The target is the large ribosomal subunit protein eL33 from Candidatus Bathyarchaeota archaeon.
Target sequence: MRQTSNPSLDEAELKKMKVSELRRLAEELGIESPSKKLKAQLITDILQKQKPPEELVKKRVEPKIEKIVGTILNFKTGMHRQEHHHILIGLPNVDNAESASRYIGRRAVWTSKTGKRIVGRIISVHGRNGTLLGRFRRGLPGQALGSNVEIL
The binder is a nanobody, and its starting sequence was: QVQLVETGGGLVQAGGSLRLSCAASGNTFGIQLMGWYRQAPGKQRELVAAINIDGETGYADSVQGRFTISRDNAKNAVYLQMNSLTPEDTAVYFCNAVQMKSGPGYGIKHYWGQGTQVTVSS

Modelled complex:
Amino acid sequence: MRQTSNPSLDEAELKKMKVSELRRLAEELGIESPSKKLKAQLITDILQKQKPPEELVKKRVEPKIEKIVGTILNFKTGMHRQEHHHILIGLPNVDNAESASRYIGRRAVWTSKTGKRIVGRIISVHGRNGTLLGRFRRGLPGQALGSNVEIL
Amino acid sequence: QVQLVETGGGLVQAGGSLRLSCAASGNTFGIQLMGWYRQAPGKQRELVAAINIDGETGYADSVQGRFTISRDNAKNAVYLQMNSLTPEDTAVYFCNAVQMKSGPGYGIKHYWGQGTQVTVSS
Repeated sequence: MRQTSNPSLDEAELKKMKVSELRRLAEELGIESPSKKLKAQLITDILQKQKPPEELVKKRVEPKIEKIVGTILNFKTGMHRQEHHHILIGLPNVDNAESASRYIGRRAVWTSKTGKRIVGRIISVHGRNGTLLGRFRRGLPGQALGSNVEIL
Repeated sequence: QVQLVETGGGLVQAGGSLRLSCAASGNTFGIQLMGWYRQAPGKQRELVAAINIDGETGYADSVQGRFTISRDNAKNAVYLQMNSLTPEDTAVYFCNAVQMKSGPGYGIKHYWGQGTQVTVSS
């Protein structure tokens, strides 16, 4: 859980400020090289400096929504398409068809280097070694091979 | 388990070429994919190129058309031919292998080499 206490400014308030005001605030907080940072980076850095360090935050037991990070291993090529809508995914600690089947129906999200997201779903198990088959709403580019994919 | 050794890095002038090599040894059964990542100072490690056991390849947009990944299955090796290098390609290049194994606690495993420096001067 994130908790920000006043007198700190929240993200909405920081977004309303001019870059020059953000740089002055960053200097007061001891943030390095504020004159060389973009507005969005200044806001991120200021928000981080205003919250307590994570090691000082009181522990709180909460339910965690666990995401799992897999690796795109292959494009299912039986369809011979230029766009790669069907993707073979490997997960850590998922090593057989039974354990893999628990993931059928879950969302899969691929995020590009620029932050664009392509969403798909796990539709079946592939083979006996825990590989998953995902179908994405839009075809993944070839650069997705070997990259991370989040299973939600 | 799996050991990866990179070679071929060095200093090169802009416009030049280098060829990186990576050999996998140890328990290599089940490797599904190998590739190259790079990390410039102050930046996150990024995927550059990958090749899987079926010979399919993928490239980052920034290197498409200039870099070519290839493999030699008999030697468990992958290569990265880097042409038309620019100073923006300067980074430590890491070989990566993704292994899929059955058994408790397995599934996919990532292995990494120690990295090889590539420096492109203007």
Both the structures and the verdicts on whether a change helped, hurt or preserved binding came from computation, not from measurement.

The first variant carried D54E, a replacement within the binding region of the binder that was predicted to have a neutral influence on binding to the target. Position 54, counting straight along the chain, lies in CDR2. The aspartate there hydrogen-bonded to the target's N74, and the longer glutamate made the same bond. Both side chains are acidic and differ by one carbon, which probably explains why so little changed. D54 stayed in the best design so far.

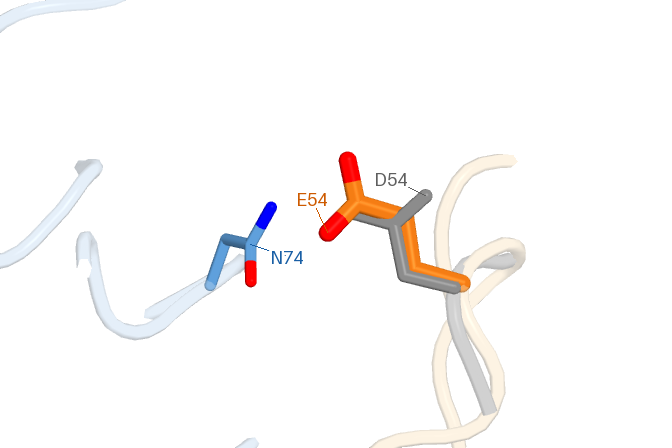
D54E in close-up, with the old side chain in gray, the new one in orange and the target's N74 in blue. Dashes in these pictures mark polar contacts in a single prediction; the text goes by what most predictions agree on, which may be fewer bonds.

Next came G103Q, in CDR3. Binding of the binder after this replacement was predicted to be better than that of the best design so far. In the starting design, the backbone of G103 hydrogen-bonded to the target's D95. The glutamine that took its place made only slight contact with D95, so the listed contacts do not account for the gain. Q103 was carried forward.

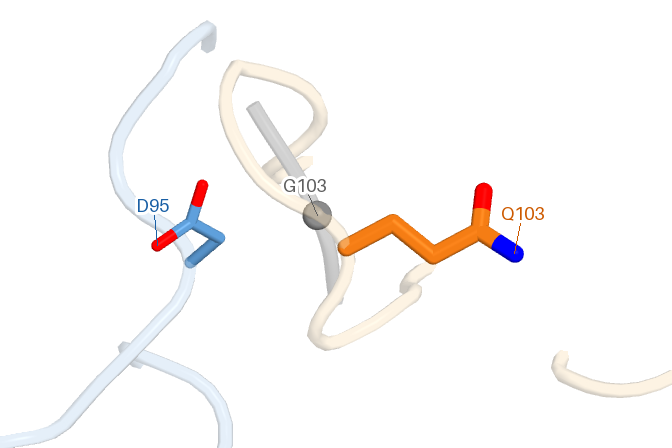
G103Q in close-up, beside the target's D95.

The next variant joined D54S in CDR2 to Y106T in CDR3. Provided both were present, the binder's hold on the target was predicted to tighten. S54 only grazed N74, where the aspartate had hydrogen-bonded to it. T106 kept the backbone-to-backbone hydrogen bond with the target's N93 that Y106 had made; that bond does not depend on a particular side chain. Elsewhere, the binder's K101 came to pack against D95, a plausible pairing of opposite charges, while L33 lost its packing on G146 and E56 its hydrogen bond to the backbone of F75. The two replacements were not tested apart, so the credit cannot be divided. Both were carried forward.

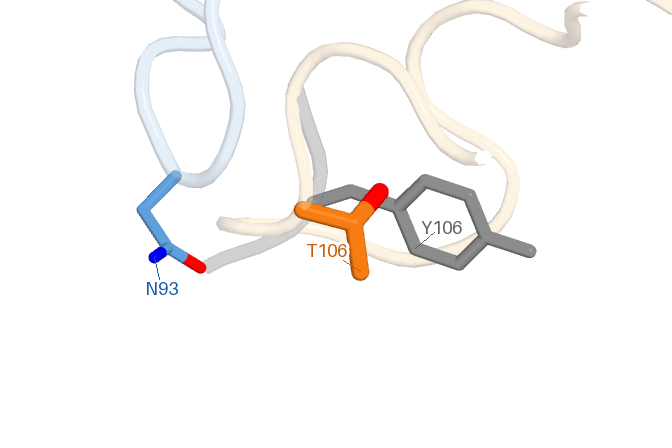
Y106T in close-up, beside the target's N93.

N52R+T106P followed, one replacement in CDR2 and one in CDR3. Swapped into the best design so far, the pair was predicted to impair binding to the target severely. The N52 side chain had hydrogen-bonded to the backbone of the target's L73 and to N74, and T106 had paired its backbone with that of N93. With arginine and proline in place, the model settled on no reliable arrangement, so no new contacts can be read. Arginine is much larger than asparagine, and proline lacks the backbone N–H of other residues; either could have contributed. Neither was kept.

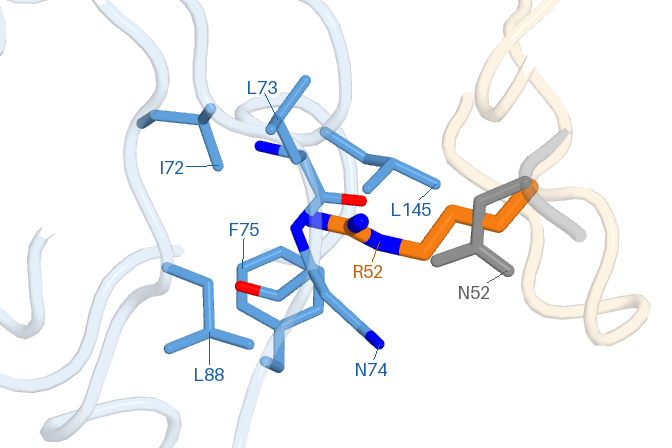
N52R in close-up, with the variant laid onto the earlier design's pose, among the target's L73, N74, F75 and L145.

Another pair, T106Q+I108Y, changed two CDR3 positions that face the target's strands. For this variant, binding was expected to be far weaker than the best design's. Q106 preserved the backbone pairing with N93, and Y108 preserved the one with L91. What changed was the side-chain packing at 108: isoleucine had covered T71, G90, L91 and P92, whereas tyrosine packed on L73 and G90 and hydrogen-bonded to T131. V98 also lost its packing on T71, and K101 its packing on D95. The bulk of tyrosine may have suited this greasy patch less well than the compact isoleucine, though the pair was not separated. T106 and I108 remained.

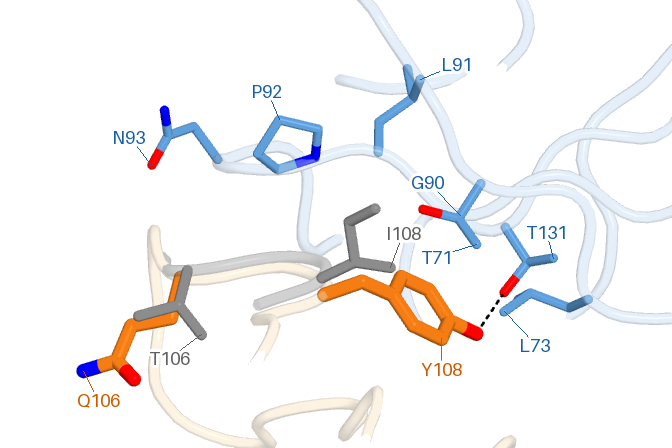
I108Y and T106Q in close-up, among the target's T71, L73, G90, L91, P92, N93 and T131.

A50V+E56D altered two CDR2 positions. A quick pass on the pair: it was predicted to hurt binding. A50 had packed on the target's L145, and valine packed there and on G146 as well. Position 56 made only slight contacts before and after, with aspartate no longer reaching F75. The nearby framework residue L47 lost its packing on G146 and S147. Valine's extra bulk may have disturbed that neighbor, but the shorter acid at 56 changed at the same time. Both original residues were retained.

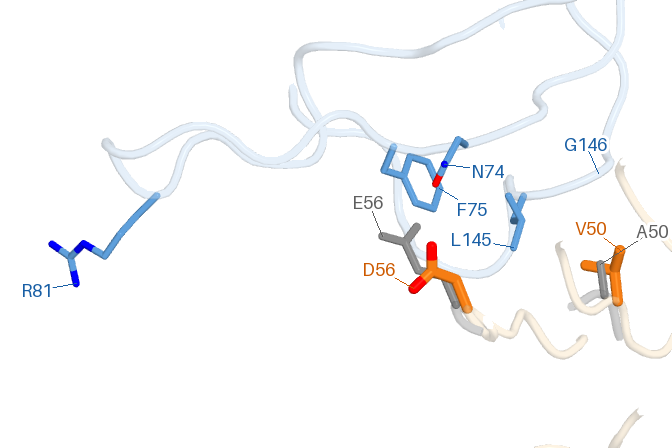
A50V and E56D in close-up, among the target's N74, F75, L145 and G146.

T57E+G105P paired a CDR2 replacement with one in CDR3. Together, within the binding region of the binder, they were predicted to disfavor binding to the target strongly. The modelled binder shifted on the target: position 57 moved from light contact with G142 and L145 to light contact with P52, K58 and K59. G105 had made a backbone hydrogen bond to D95, and P105 held no lasting contact. K101 lost its packing on D95, and I108 its packing on T71 and P92. Proline's missing N–H may have cost the D95 bond, but this pair alone cannot assign the blame. The best design stayed unchanged.

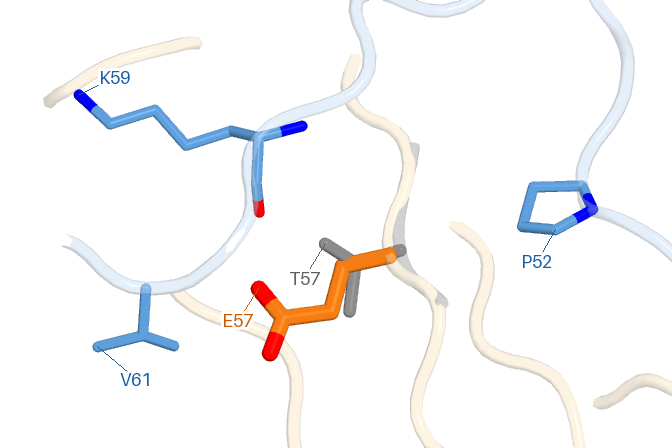
T57E in close-up, with the earlier binder laid onto the variant's pose, near the target's P52, K59 and V61.

M100A+P104M changed two more CDR3 positions. Binding of the binder after these replacements was predicted to be far worse than that of the best design so far. M100 had lightly touched L73, G90, V94, N129 and T131; alanine, a much smaller side chain, kept no steady contact with any of them. At 104, methionine brushed D95 much as proline had. L33 gained packing on G146, but K101 lost its packing on D95 and I108 its packing on T71. The lost reach at 100 is a reasonable suspect, not a proven one. M100 and P104 stayed.

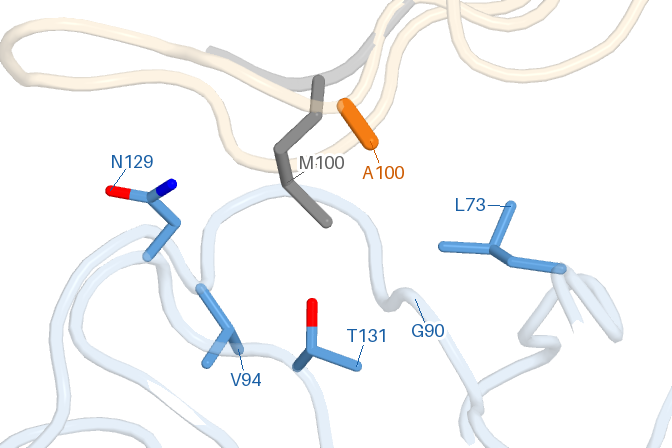
M100A in close-up, among the target's L73, G90, V94, N129 and T131.

N52L then tested CDR2 position 52 with a single replacement. Provided leucine was present, the binder's hold on the target was predicted to loosen greatly. Asparagine had hydrogen-bonded to the backbone of L73 and to N74. Leucine is similar in size but cannot form side-chain hydrogen bonds, and the model found no dependable placement for the variant. The loss of polarity is the likeliest reason. N52 was retained.

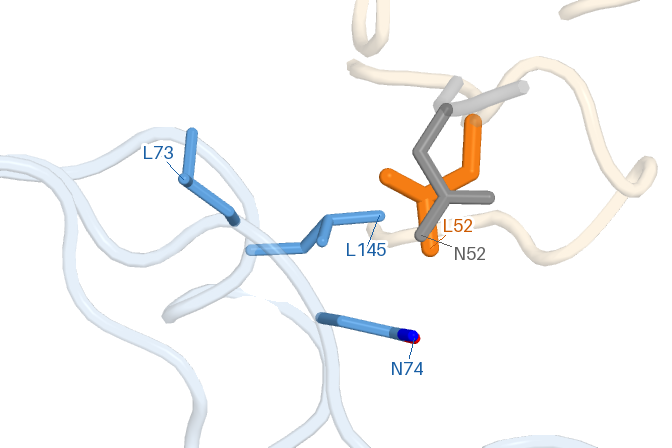
N52L in close-up, beside the target's L73, N74 and L145.

G58Y placed a large aromatic residue in CDR2. Swapped into the best design so far, it was predicted to impair binding to the target badly, even though it added contacts. G58 had only skimmed G142, Q143 and L145. Y58 packed on M79, G142 and Q143 and hydrogen-bonded to Q143 through both its backbone and its side chain. Meanwhile, E46 lost its salt bridge with the target's K113, and L47 its packing on G146 and S147. The tyrosine's size probably displaced those framework contacts. Glycine stayed.

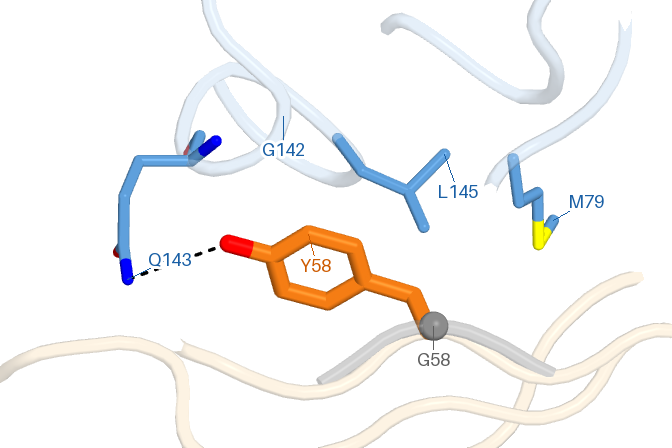
G58Y in close-up, with the earlier binder laid onto the variant's pose, near the target's M79, G142, Q143 and L145.

G107P was another single replacement, this time in CDR3. For this variant, binding was expected to be much weaker than the best design's. G107 had lain close to L91, N93, V94 and D95 with only light contacts, between two residues that pair with the target through their backbones. With proline, no trustworthy pose emerged. Proline's rigidity may not suit this stretch. G107 was kept.

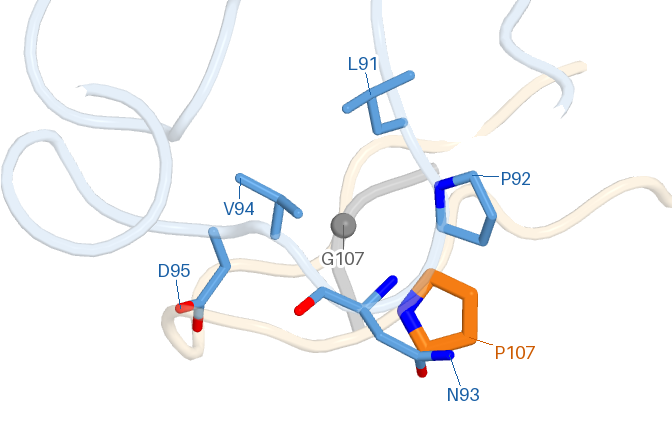
G107P in close-up, with the variant laid onto the earlier design's pose, among the target's L91, P92, N93, V94 and D95.

T106N+G107A changed the same stretch of CDR3. A quick pass on the pair: it was predicted to hurt binding greatly. T106 had paired its backbone with N93, and G107 had lightly touched the residues around it. The model gave no reliable pose with asparagine and alanine, so the contacts cannot show which replacement mattered. Neither was carried forward.

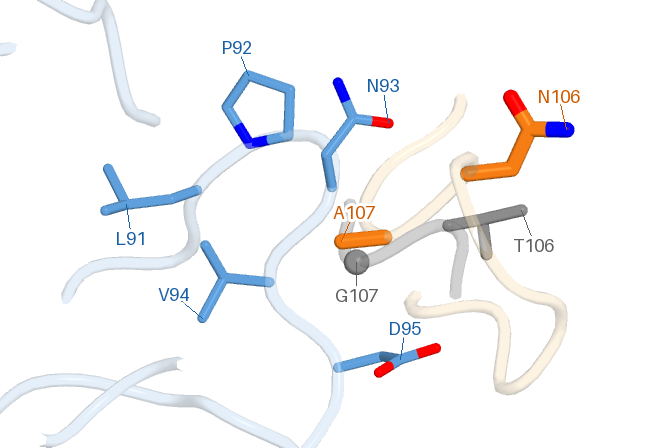
G107A and T106N in close-up, among the target's L91, P92, N93, V94 and D95.

E56Q+Y59I returned to CDR2. Within the binding region of the binder, the pair was predicted to favor binding to the target. E56 had made only slight contacts with N74, F75 and L145. Q56 hydrogen-bonded to N74 and to the backbone of F75, and packed on F75. Position 59 touched Q143 only lightly, with either tyrosine or isoleucine. The new contacts at 56 offer a likely reason for the gain, since a neutral amide suits these polar partners, but the variant did not isolate it. Both replacements were carried forward.

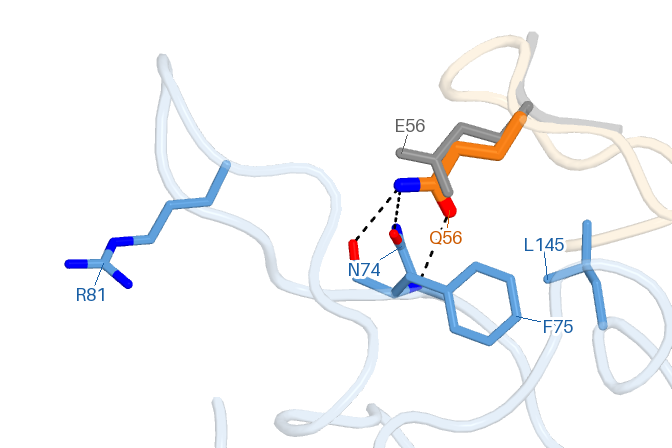
E56Q in close-up, among the target's N74, F75, R81 and L145.

T106Y+G107S came next in CDR3. Binding of the binder after this pair was predicted to be worse than that of the best design so far. Y106 packed on V94, N96, A97, N129 and G130 but gave up the backbone pairing with N93. S107 hydrogen-bonded to the backbones of N93 and V94, and P104 packed on D95. Against those gains, V98 lost its packing on T71, and K101 lost both its packing on D95 and its hydrogen bond to that residue's backbone. The new contacts apparently did not repay the old ones. T106 and G107 remained.

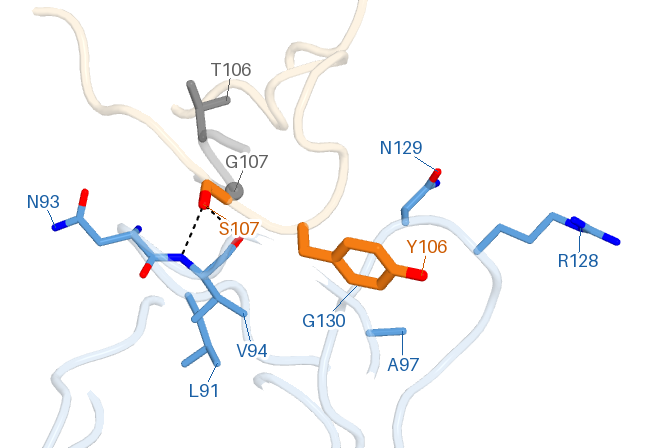
T106Y and G107S in close-up, with the earlier binder laid onto the variant's pose, among the target's N93, V94, A97, N129 and G130.

T57E+I59Q changed two positions at the edge of CDR2. Provided both were present, the binder's hold on the target was predicted to stay the same. E57 touched G142 and L145 as lightly as threonine had, and Q59 skimmed Q143 as isoleucine had. With so little contact at either position, side-chain chemistry probably counts for little. The best design was left as it was.

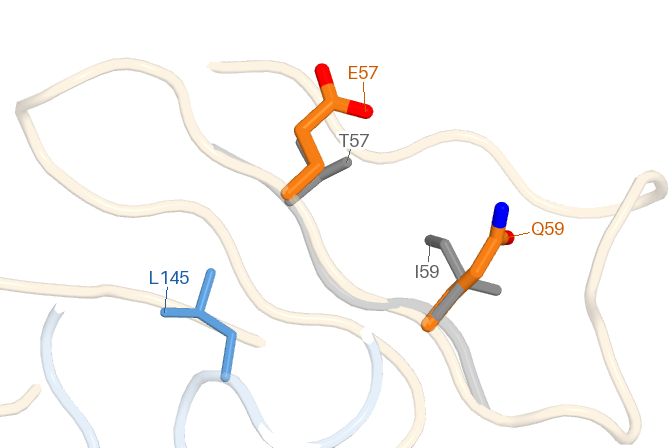
T57E and I59Q in close-up, beside the target's L145.

I59L tested position 59 alone. Swapped into the best design so far, it was not predicted to alter binding to the target. Leucine, equally greasy and of equal size, made the same faint contact with Q143. I59 stayed.

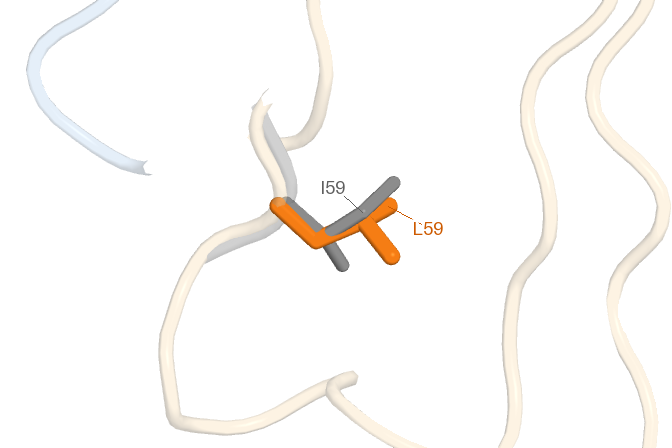
I59L in close-up, with no target residue near enough to be drawn.

L33F+H110R joined a CDR1 replacement to one in CDR3. For this variant, binding was expected to be far weaker than the best design's. L33 had packed on L73 and L145, while H110 had hydrogen-bonded to T71. No reliable pose came out with phenylalanine and arginine. Both are larger than the residues they replaced, which may have strained a close fit, but the pair leaves the cause open. L33 and H110 were retained.

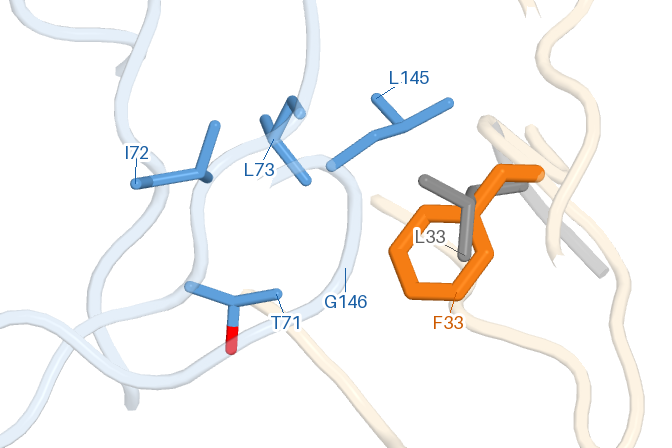
L33F in close-up, among the target's T71, I72, L73, L145 and G146.

P104I+G105R altered the part of CDR3 near D95. A quick pass on the pair: it was predicted to hurt binding. I104 touched D95 as slightly as proline had, and R105 kept the backbone hydrogen bond to D95. The recorded loss was K101's packing on D95. A second positive side chain nearby may have interfered with that lysine, though the pair does not settle it. P104 and G105 stayed.

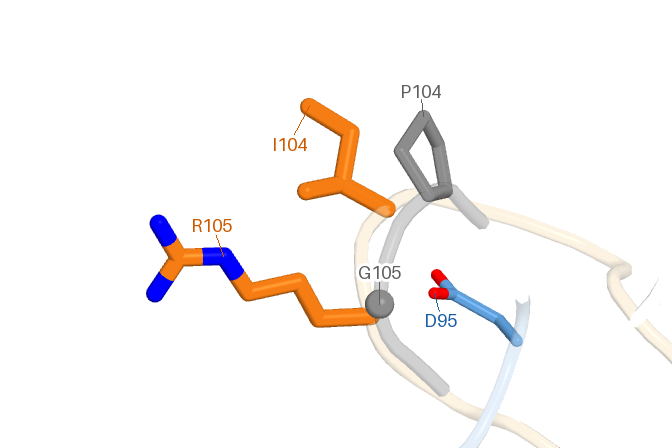
G105R and P104I in close-up, beside the target's D95.

The overall best was therefore the design carrying D54S, E56Q, Y59I, G103Q and Y106T, predicted to bind far better than the starting design. Its sequence was: QVQLVETGGGLVQAGGSLRLSCAASGNTFGIQLMGWYRQAPGKQRELVAAINISGQTGIADSVQGRFTISRDNAKNAVYLQMNSLTPEDTAVYFCNAVQMKSQPGTGIKHYWGQGTQVTVSS

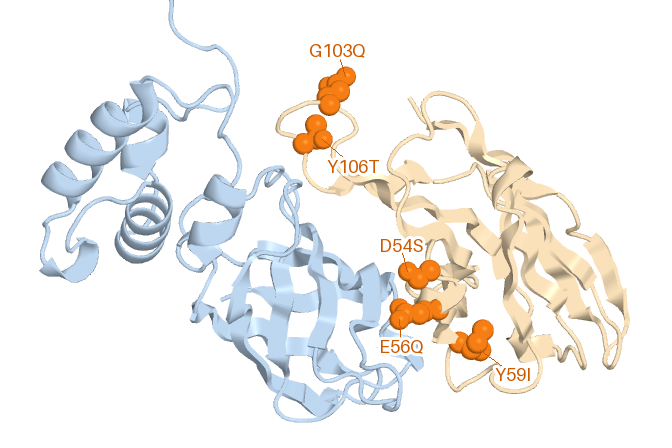
The whole complex, with the target in pale blue, the binder in pale orange and the side chains that differ from the start as orange spheres.

For this target, the predictions favored a binder whose CDR3 pairs its backbone with L91 and N93, through positions 108 and 106. A compact, greasy isoleucine at 108 covered T71, G90, L91 and P92. Threonine at 106 served in the best design, while glycine at 107 looked safest: proline failed there alone, and alanine and serine failed in pairs. K101 matched the acidic D95, and G105 added a backbone bond to it; proline and arginine at 105 both appeared in losing pairs.

In CDR2, position 52 called for asparagine, whose bond to the L73 backbone persisted in the best design. Leucine failed there alone, and arginine failed alongside T106P. Glutamine at 56 looked well suited to N74 and F75, though its benefit was never isolated. Position 54 accepted aspartate or glutamate equally, and serine worked as part of a winning pair.

L33 and A50 offered modest greasy contacts to L73 and L145, and their larger replacements fared poorly, though only in pairs. E46 supplied the negative charge for K113, and L47 packed on G146 and S147; the bulky tyrosine at 58 cost both. Position 59 was forgiving, with isoleucine, leucine and glutamine expected to perform alike. The main things to avoid were bulk at 58, proline at 107, loss of polarity at 52, and new contacts bought at the expense of these established ones.